# Substitutions in a minibinder against the Rhodobacterales ribonuclease P protein

The starting design was a 67-residue minibinder that lay against its target through its first strand and first helix. The target was the protein component of ribonuclease P from Rhodobacterales.

Target sequence: MTPPPDDPAPMRADASPAASSCPLPRIETLRRRPDFLAAARADKQGTASMLVQARPRADGTSTVRVGFTCSKKIGNAVTRNRAKRRLRAAAREVLSVHARPGLDYVLIGKPGATVTRPFDALTGDLRQALDRLHGRMNGRR

Starting design: QGRYSEVYVDANREDIEFFIEHQAEIYKELGQNILIFRRPDGSIVRVNFSIEGDKVIMEFEELPAEQ

Folding the sequences together gives this model.
Amino acid sequence: MTPPPDDPAPMRADASPAASSCPLPRIETLRRRPDFLAAARADKQGTASMLVQARPRADGTSTVRVGFTCSKKIGNAVTRNRAKRRLRAAAREVLSVHARPGLDYVLIGKPGATVTRPFDALTGDLRQALDRLHGRMNGRR
Amino acid sequence: QGRYSEVYVDANREDIEFFIEHQAEIYKELGQNILIFRRPDGSIVRVNFSIEGDKVIMEFEELPAEQ
């Protein structure tokens, strides 16, 4: 279920809604600076609304982790929080279906576009980035 | 690996400058001072950057697609 977007950013299918009937993805939040640094060295794909980093951990686990950062130039704290909320919502929709096991992803917001693009375009950008990142990983075998 | 990172992007120069300014401290911490931006047409923008005080200094080299 998608909540109506009448405030800064859409929420996930609901505020947990009272929760959606979809299985929750096994997706953890990336929190530690060393993990963000490791992702910064990994493969990267830019889109109109965000840059996406994808790092295979190669640690034997299947958990997906996702982190979010927004530019200091995006604006004040309200604007940065809105951008992060929109990226989180896009990640919940897209990674639950399109993520690969054992990868860390980092989504990096951009001034303007992360906040202003229609949500369907934001999720489309993320799907396209994943297709390209995953395609390059397949090509390296 | 090494002293540079590659970024695949369909972006104008202003978007590239924004990315470098946003991420410069992270790449400095990683010991990387060169970013290579590859466009879908195969062209490359190579950027050597440094941080001087609170400014990020950038030197651009644009290379055409090899085809």

On the binder's strand, Y8 formed backbone hydrogen bonds with target K44, Q45 and G46 and rested against R136, flanked by binder V7 and V9. Along the helix, F18 lay against target S71, K110 and P111, F19 against L51, and H22 against C70, S71 and I108. Farther on, binder I26, Y27 and L30 covered target L37, A40, R41 and K44. The binder's D15, E21 and E29 formed salt bridges with target K110, K73 and R33, respectively.

All structures and binding outcomes here were computed, and none rests on an experimental measurement. Each round altered the working design, meaning the best variant up to that point, and was judged against it.

## Round 1: F18W

For the F18W variant, the predicted strength of binding shrank. The phenylalanine had rested against target S71, K110 and P111, whereas the tryptophan variant could not be placed reliably on the target. The larger ring may have been hard to accommodate in this particular sequence background, and the starting design was retained.

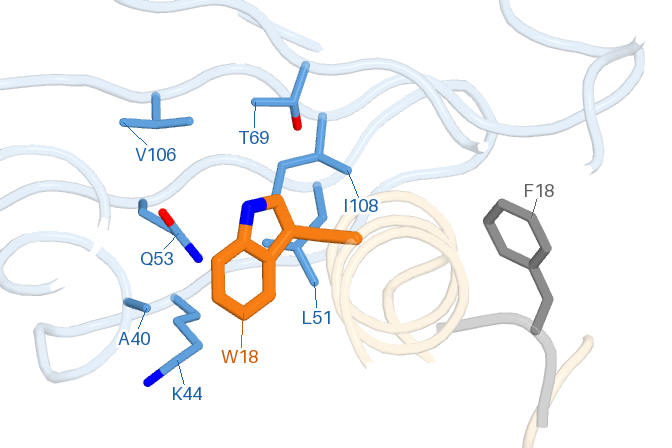
F18W overlaid on the earlier design's pose, with the old side chain in gray, the new one in orange and target residues, including L51, T69 and I108, in blue. Throughout, dashed lines are the polar contacts of just the one model drawn; the description keeps to bonds found in a majority of the models.

## Round 2: F19Y

Binding to the target under F19Y was predicted to improve. Tyrosine kept this helix position's contact with target L51, reached I108 and formed a hydrogen bond with Q53. Elsewhere, binder Q23 came against target I108, while binder Y27 lost its contact with K44. The added hydroxyl probably helped by engaging a polar neighbor without giving up the ring's hydrophobic packing. F19Y entered the working design.

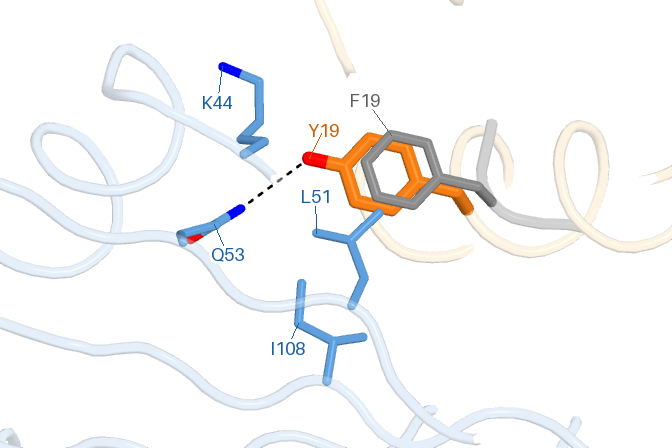
F19Y with target K44, L51, Q53 and I108.

## Round 3: E6Q and F18W

The predictions suggested that the E6Q/F18W variant might well bind more tightly than the working design. On the strand, Q6 only grazed target K44, as E6 had. On the helix, W18 met the same target residues as F18 in the working design: S71, I108, G109, K110 and P111.

F18W had been unfavorable in round 1, so its effect may have depended on the neighboring Y19, or E6Q may have outweighed a cost. The contacts did not distinguish these possibilities. Both substitutions were carried forward.

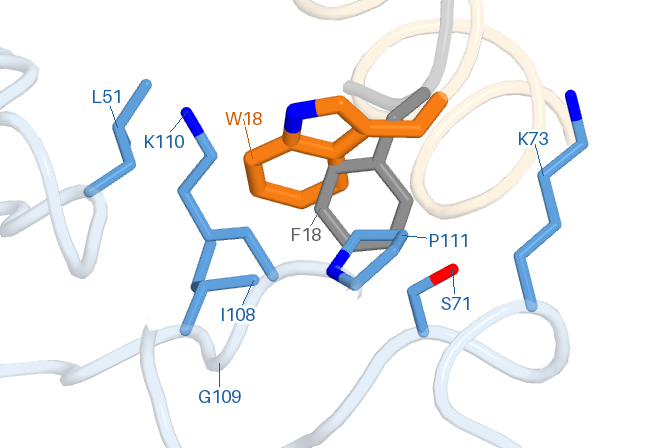
F18W with target S71, I108, G109, K110 and P111.

## Round 4: V9I and E29K

For the V9I/E29K variant, the computed strength of binding fell sharply. I9 lay against target G46 just as valine had. Near the end of the helix, K29 still touched target L37 but replaced the salt bridge to R33 with a close approach of like charges. Repulsion was the likelier cause, although the substitutions were not tested separately. Neither was kept.

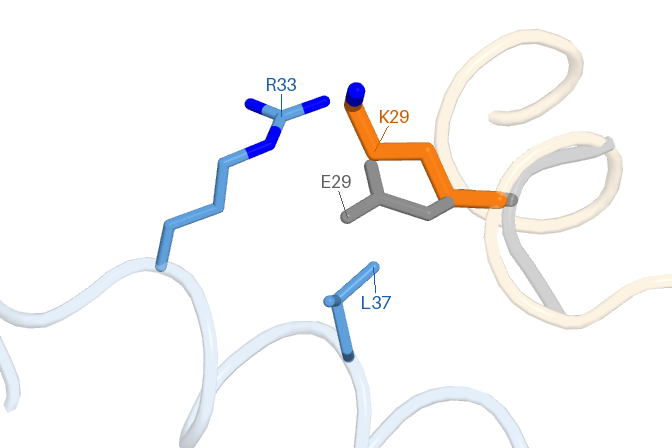
E29K with target R33 and L37.

## Round 5: Y8E

Modelled binding under Y8E was impaired. The glutamate formed a salt bridge with target R136 and retained the backbone bonds to Q45 and G46, but the backbone bond to K44 disappeared, as did the contact between binder V9 and target G46. New contacts from binder S5, Y19 and H22 did not make up the difference. An aromatic ring against R136 appeared to suit this strand position better than a complementary charge, and Y8 stayed.

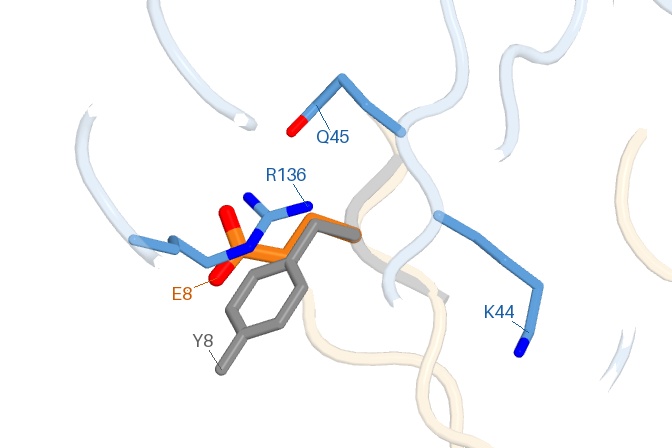
Y8E with target K44, Q45 and R136.

## Round 6: Y19N

Taken alone, Y19N was expected to leave binding far weaker than in the working design. Tyrosine had touched target L51 and hydrogen-bonded to Q53, but no dependable bound arrangement emerged with asparagine. Although an amide can form hydrogen bonds, this one probably lacked the reach and nonpolar surface of the tyrosine. The substitution was dropped.

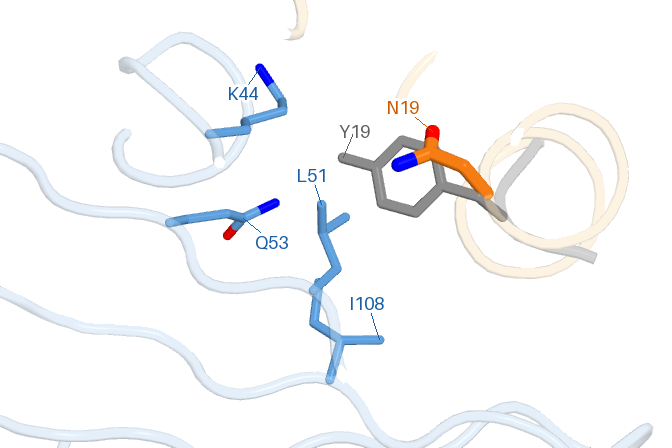
Y19N with target K44, L51, Q53 and I108.

## Round 7: Q32I

For the Q32I variant, the predicted strength of binding grew. This binder loop position made only glancing contact with target R41, both before and after. The new interactions appeared on the strand, where binder S5 and the backbone of Q6 hydrogen-bonded to target K44. Isoleucine may have altered how the binder sat, but its own contacts did not explain the gain. Q32I joined the working design.

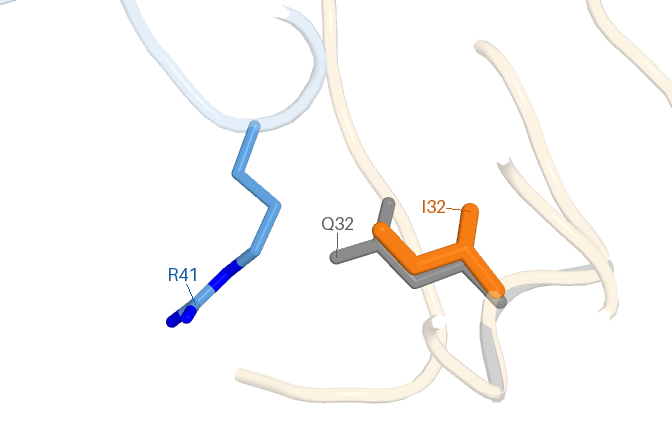
Q32I with target R41.

## Round 8: V7F and H22A

Binding under V7F and H22A was predicted to be severely impaired. In the working design, binder H22 lay against target T69, C70 and S71 and hydrogen-bonded to T69 and the C70 backbone. Alanine retained only the S71 contact. On the strand, F7 kept valine's contact with target K44 but lost L51.

Hydrogen bonds from binder S5 and Q6 to K44 and from Y8 to Q45 also vanished, although binder D10 picked up target Q45 and R132. Either the lost histidine or a strand displaced by the bulky ring could have been responsible. Both substitutions were discarded.

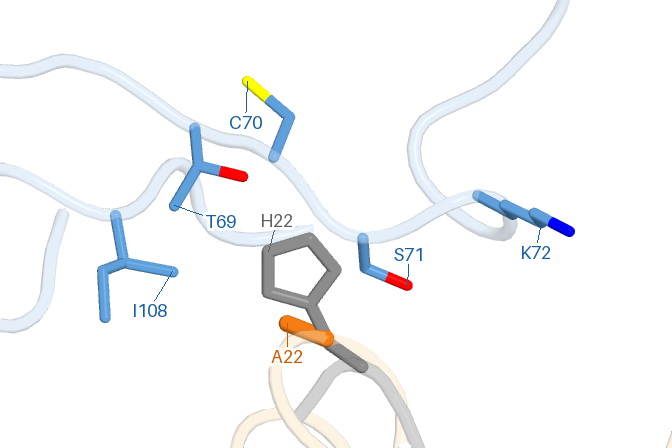
H22A with target T69, C70, S71, K72 and I108.

## Round 9: Y19F and Y27S

The Y19F/Y27S variant was expected to bind far less tightly than the working design. Y19F removed the hydroxyl that engaged target Q53, and Y27S removed a side chain that had covered target A40 and hydrogen-bonded to its backbone. The resulting complex was too uncertain to interpret, so the loss could not be divided between these helix positions. Both tyrosines were retained.

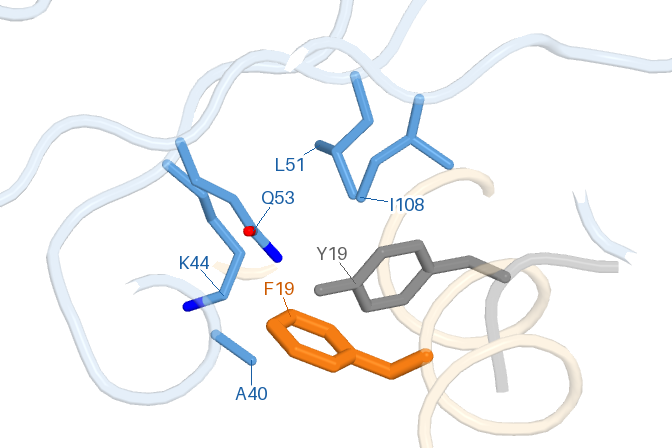
Y19F with target A40, K44, L51, Q53 and I108.

## Round 10: Y8E and I26D

For the Y8E/I26D variant, the modelled strength of binding dropped steeply. E8 kept the strand's backbone bonds and formed a salt bridge with target R136. On the helix, D26 formed another with target R33 while remaining against L37, where isoleucine had been. The new charge pairs presumably failed to repay the loss of nonpolar surface and the cost of placing a carboxylate beside leucine. Y8E had already been unfavorable on its own, so I26D could not be given all the blame. Neither was adopted.

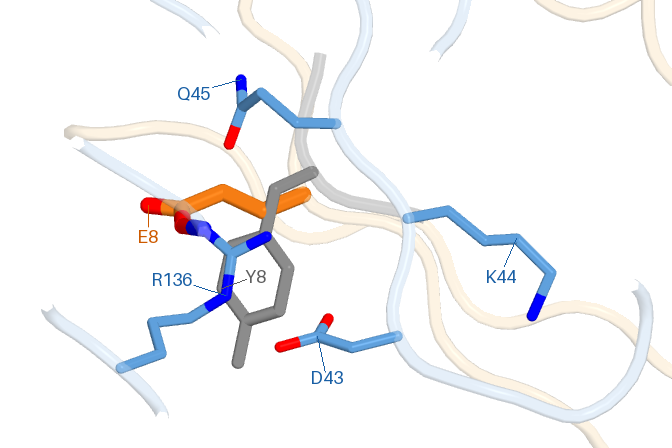
Y8E with target D43, K44, Q45 and R136.

## Round 11: D15Q

Computed binding under D15Q was greatly impaired. The aspartate, early in the helix, had formed a salt bridge with target K110, which the neutral glutamine scarcely reached. Binder W18 also lost its contact with target S71, and Y19 its hydrogen bond to Q53. The charge pair may therefore have helped seat this end of the helix. D15 was kept.

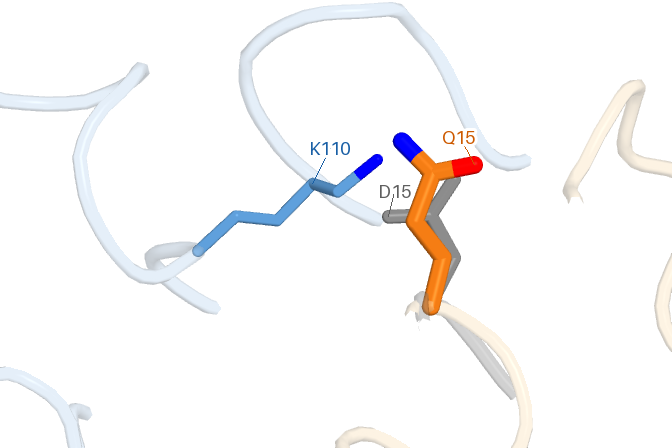
D15Q with target K110.

## Round 12: V9D

Taken alone, V9D gave a variant predicted to bind about as tightly as the working design. D9 stayed against target G46 and formed a salt bridge with K110, while binder D15 lost its own bridge to that lysine. One acidic partner had apparently replaced another, with no net benefit. The working design was unchanged.

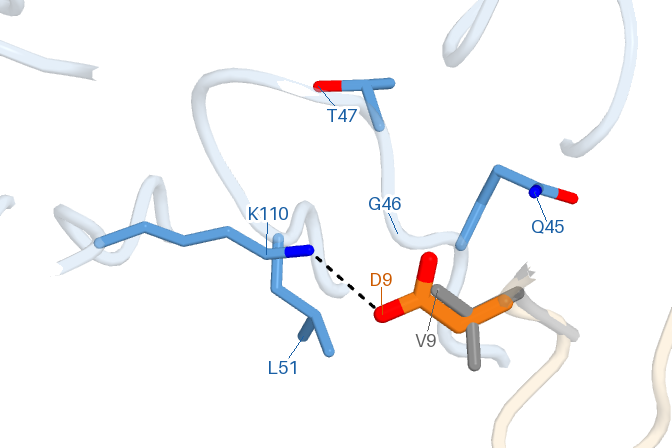
V9D with target Q45, G46, T47, L51 and K110.

## Round 13: Q23H and L30K

For the Q23H/L30K variant, the expected strength of binding shrank greatly. On the helix, Q23 had only brushed target A40, Q53 and I108, whereas L30 had lain against L37 and R41. The variant had no well-defined bound position. A lysine near target R41 could have been repelled, or the histidine ring could have crowded the interface, but neither effect was isolated. The pair was set aside.

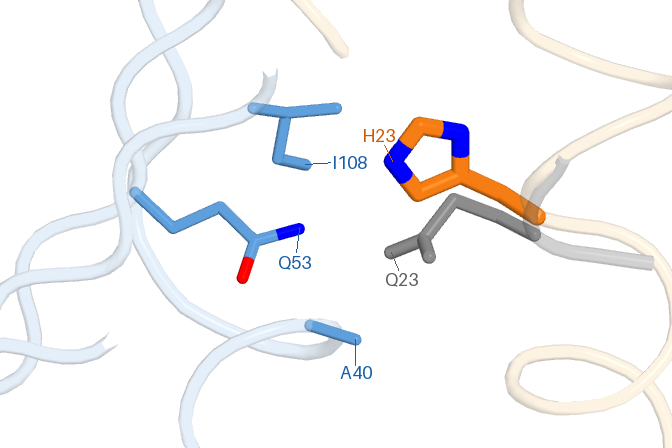
Q23H overlaid on the earlier design's pose, with target A40, Q53 and I108.

## Round 14: S5A

Binding under S5A was predicted to be much weaker. Removing the serine hydroxyl abolished its hydrogen bond to target K44, and the backbone bond between binder Q6 and K44 went with it. This small polar side chain seemed to help secure the start of the strand, and it was retained.

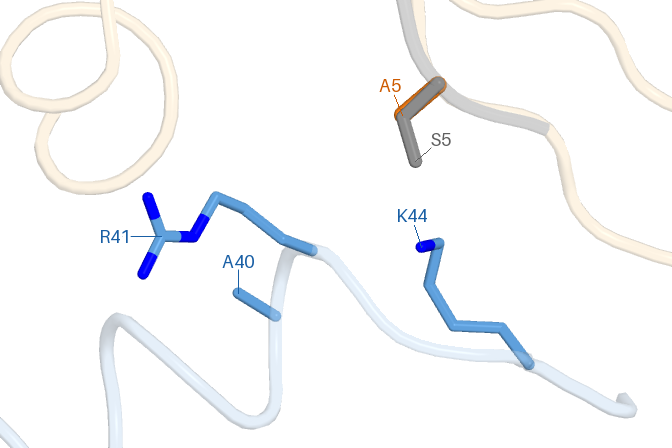
S5A with target A40, R41 and K44.

## Round 15: E25D and E29L

The calculations indicated that the E25D/E29L variant might well bind less tightly than the working design. Binder E25 had been at the edge of contact with target R33, and the shorter aspartate made no persistent contact. L29 remained against target L37 but could not form the salt bridge to R33. Hydrogen bonds from binder Q6 to K44 and Y19 to Q53 were also lost. Together with round 4, this suggested a preference for an acid at position 29, though both rounds involved a second substitution. Both glutamates stayed.

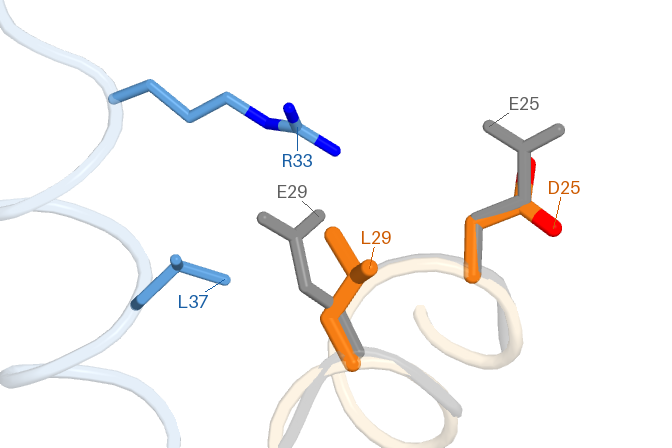
E29L and E25D with target R33 and L37.

## Round 16: Q6R and L30M

For the Q6R/L30M variant, the computed strength of binding declined sharply. M30 touched target L37 and R41 as leucine had. R6, however, lost the backbone hydrogen bond to target K44, and binder V7 and V9 lost their contacts with L51 and G46, respectively. A positive charge near K44 may have loosened the strand, although a cost from methionine could not be excluded. Neither substitution was carried forward.

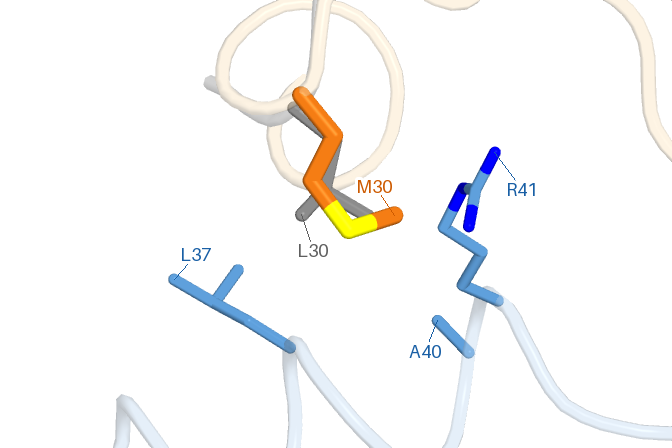
L30M with target L37, A40 and R41.

## Round 17: Q23E

Predicted binding under Q23E was impaired. Glutamine had lightly touched target A40, Q53 and I108, whereas glutamate brushed only I108, and the adjacent binder H22 no longer packed against T69. A charge in this partly sheltered helix position may have been costly without a positive partner. Q23 remained.

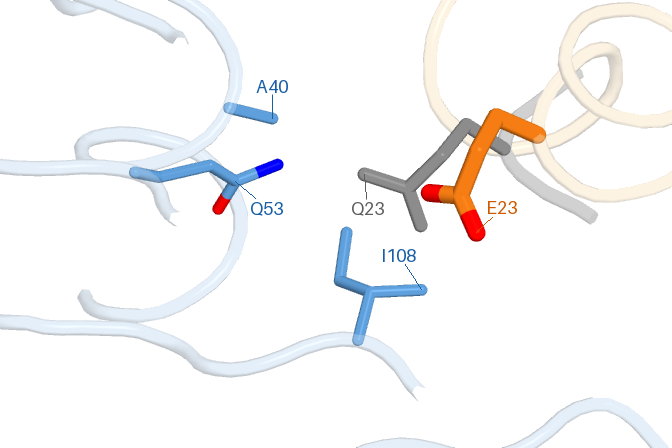
Q23E with target A40, Q53 and I108.

## Round 18: Y19L

Taken alone, Y19L was predicted to make binding far weaker than in the working design. The variant could not be positioned with any certainty. Leucine offered a nonpolar surface for target L51, but neither a flat ring nor a hydroxyl for Q53, suggesting that hydrophobicity alone was insufficient here. It was not adopted.

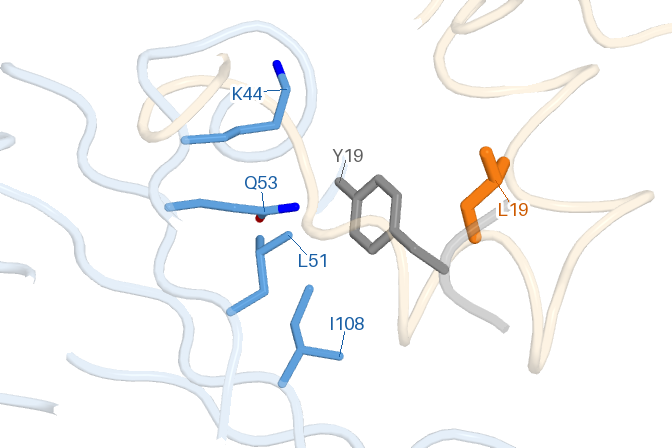
Y19L overlaid on the earlier design's pose, with target K44, L51, Q53 and I108.

## Round 19: Y19A

For the Y19A variant, the modelled strength of binding fell steeply. Alanine removed both the ring that had met target L51 and the hydroxyl that had reached Q53, and no reliable complex was obtained. As with asparagine and leucine, the result was consistent with a site that favored an aromatic ring, preferably one with a polar tip. Y19 was retained.

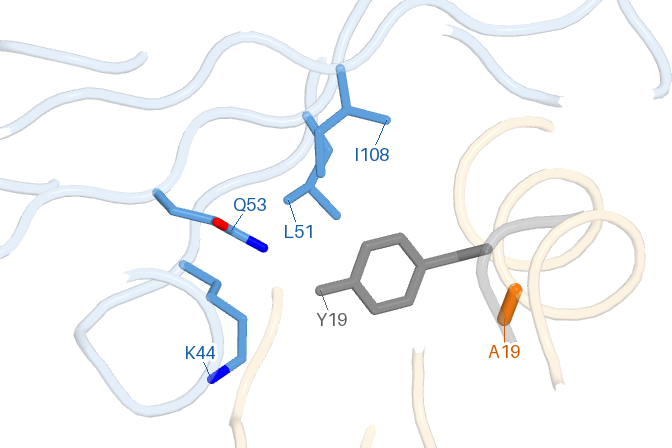
Y19A overlaid on the earlier design's pose, with target K44, L51, Q53 and I108.

## The final design and the target's preferences

The best design of the series was the one from round 7, carrying E6Q, F18W, F19Y and Q32I. It was predicted to bind far better than the starting design, and its interface was modelled with confidence.

Final design: QGRYSQVYVDANREDIEWYIEHQAEIYKELGINILIFRRPDGSIVRVNFSIEGDKVIMEFEELPAEQ

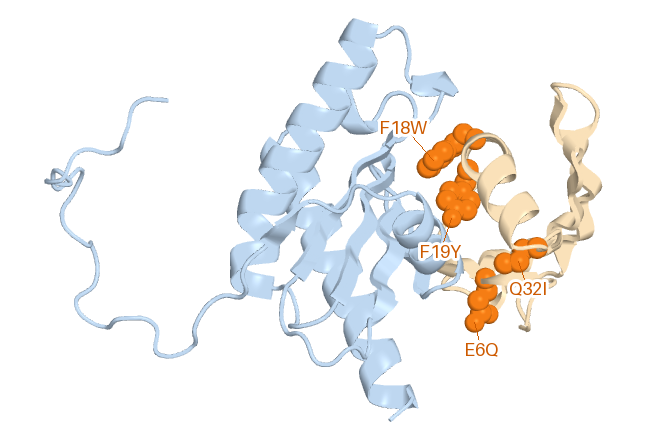
The whole final complex, with the target in pale blue, the binder in pale orange and the side chains that differ from the start as orange spheres.

The predictions favored a binder strand paired by its backbone with target K44 to G46. The preferred strand had serine at position 5 to hydrogen-bond with K44, valine at 7 against K44 and L51, and tyrosine rather than glutamate at 8 against R136. Position 9 accepted either valine or aspartate. In the loop beyond the helix, isoleucine was preferred to glutamine at 32 despite little direct contact.

On the binder's helix, the best-supported preferences were tyrosine at 19, spanning target L51 and Q53, and an acidic partner for target K110, supplied by D15. Binder E21 paired with target K73 but was never varied, and tryptophan at 18, against K110 and P111, was favored only alongside Q6 and Y19. Paired substitutions gave less direct support for histidine at 22 against target T69 and C70, tyrosine at 27 against A40, nonpolar side chains at 26 and 30 over L37, and glutamate at 29 opposite R33.

The predictions disfavored nonaromatic residues at binder position 19, glutamate at 23, and removal of the S5 hydroxyl or the D15 charge. Variants that put a positive charge at 6, 29 or 30, near the target's lysine and arginine side chains, also fared poorly, although each carried another substitution. Added acids brought no predicted gain either, so the favored design kept its existing salt bridges without trading aromatic or hydrophobic packing for new ones.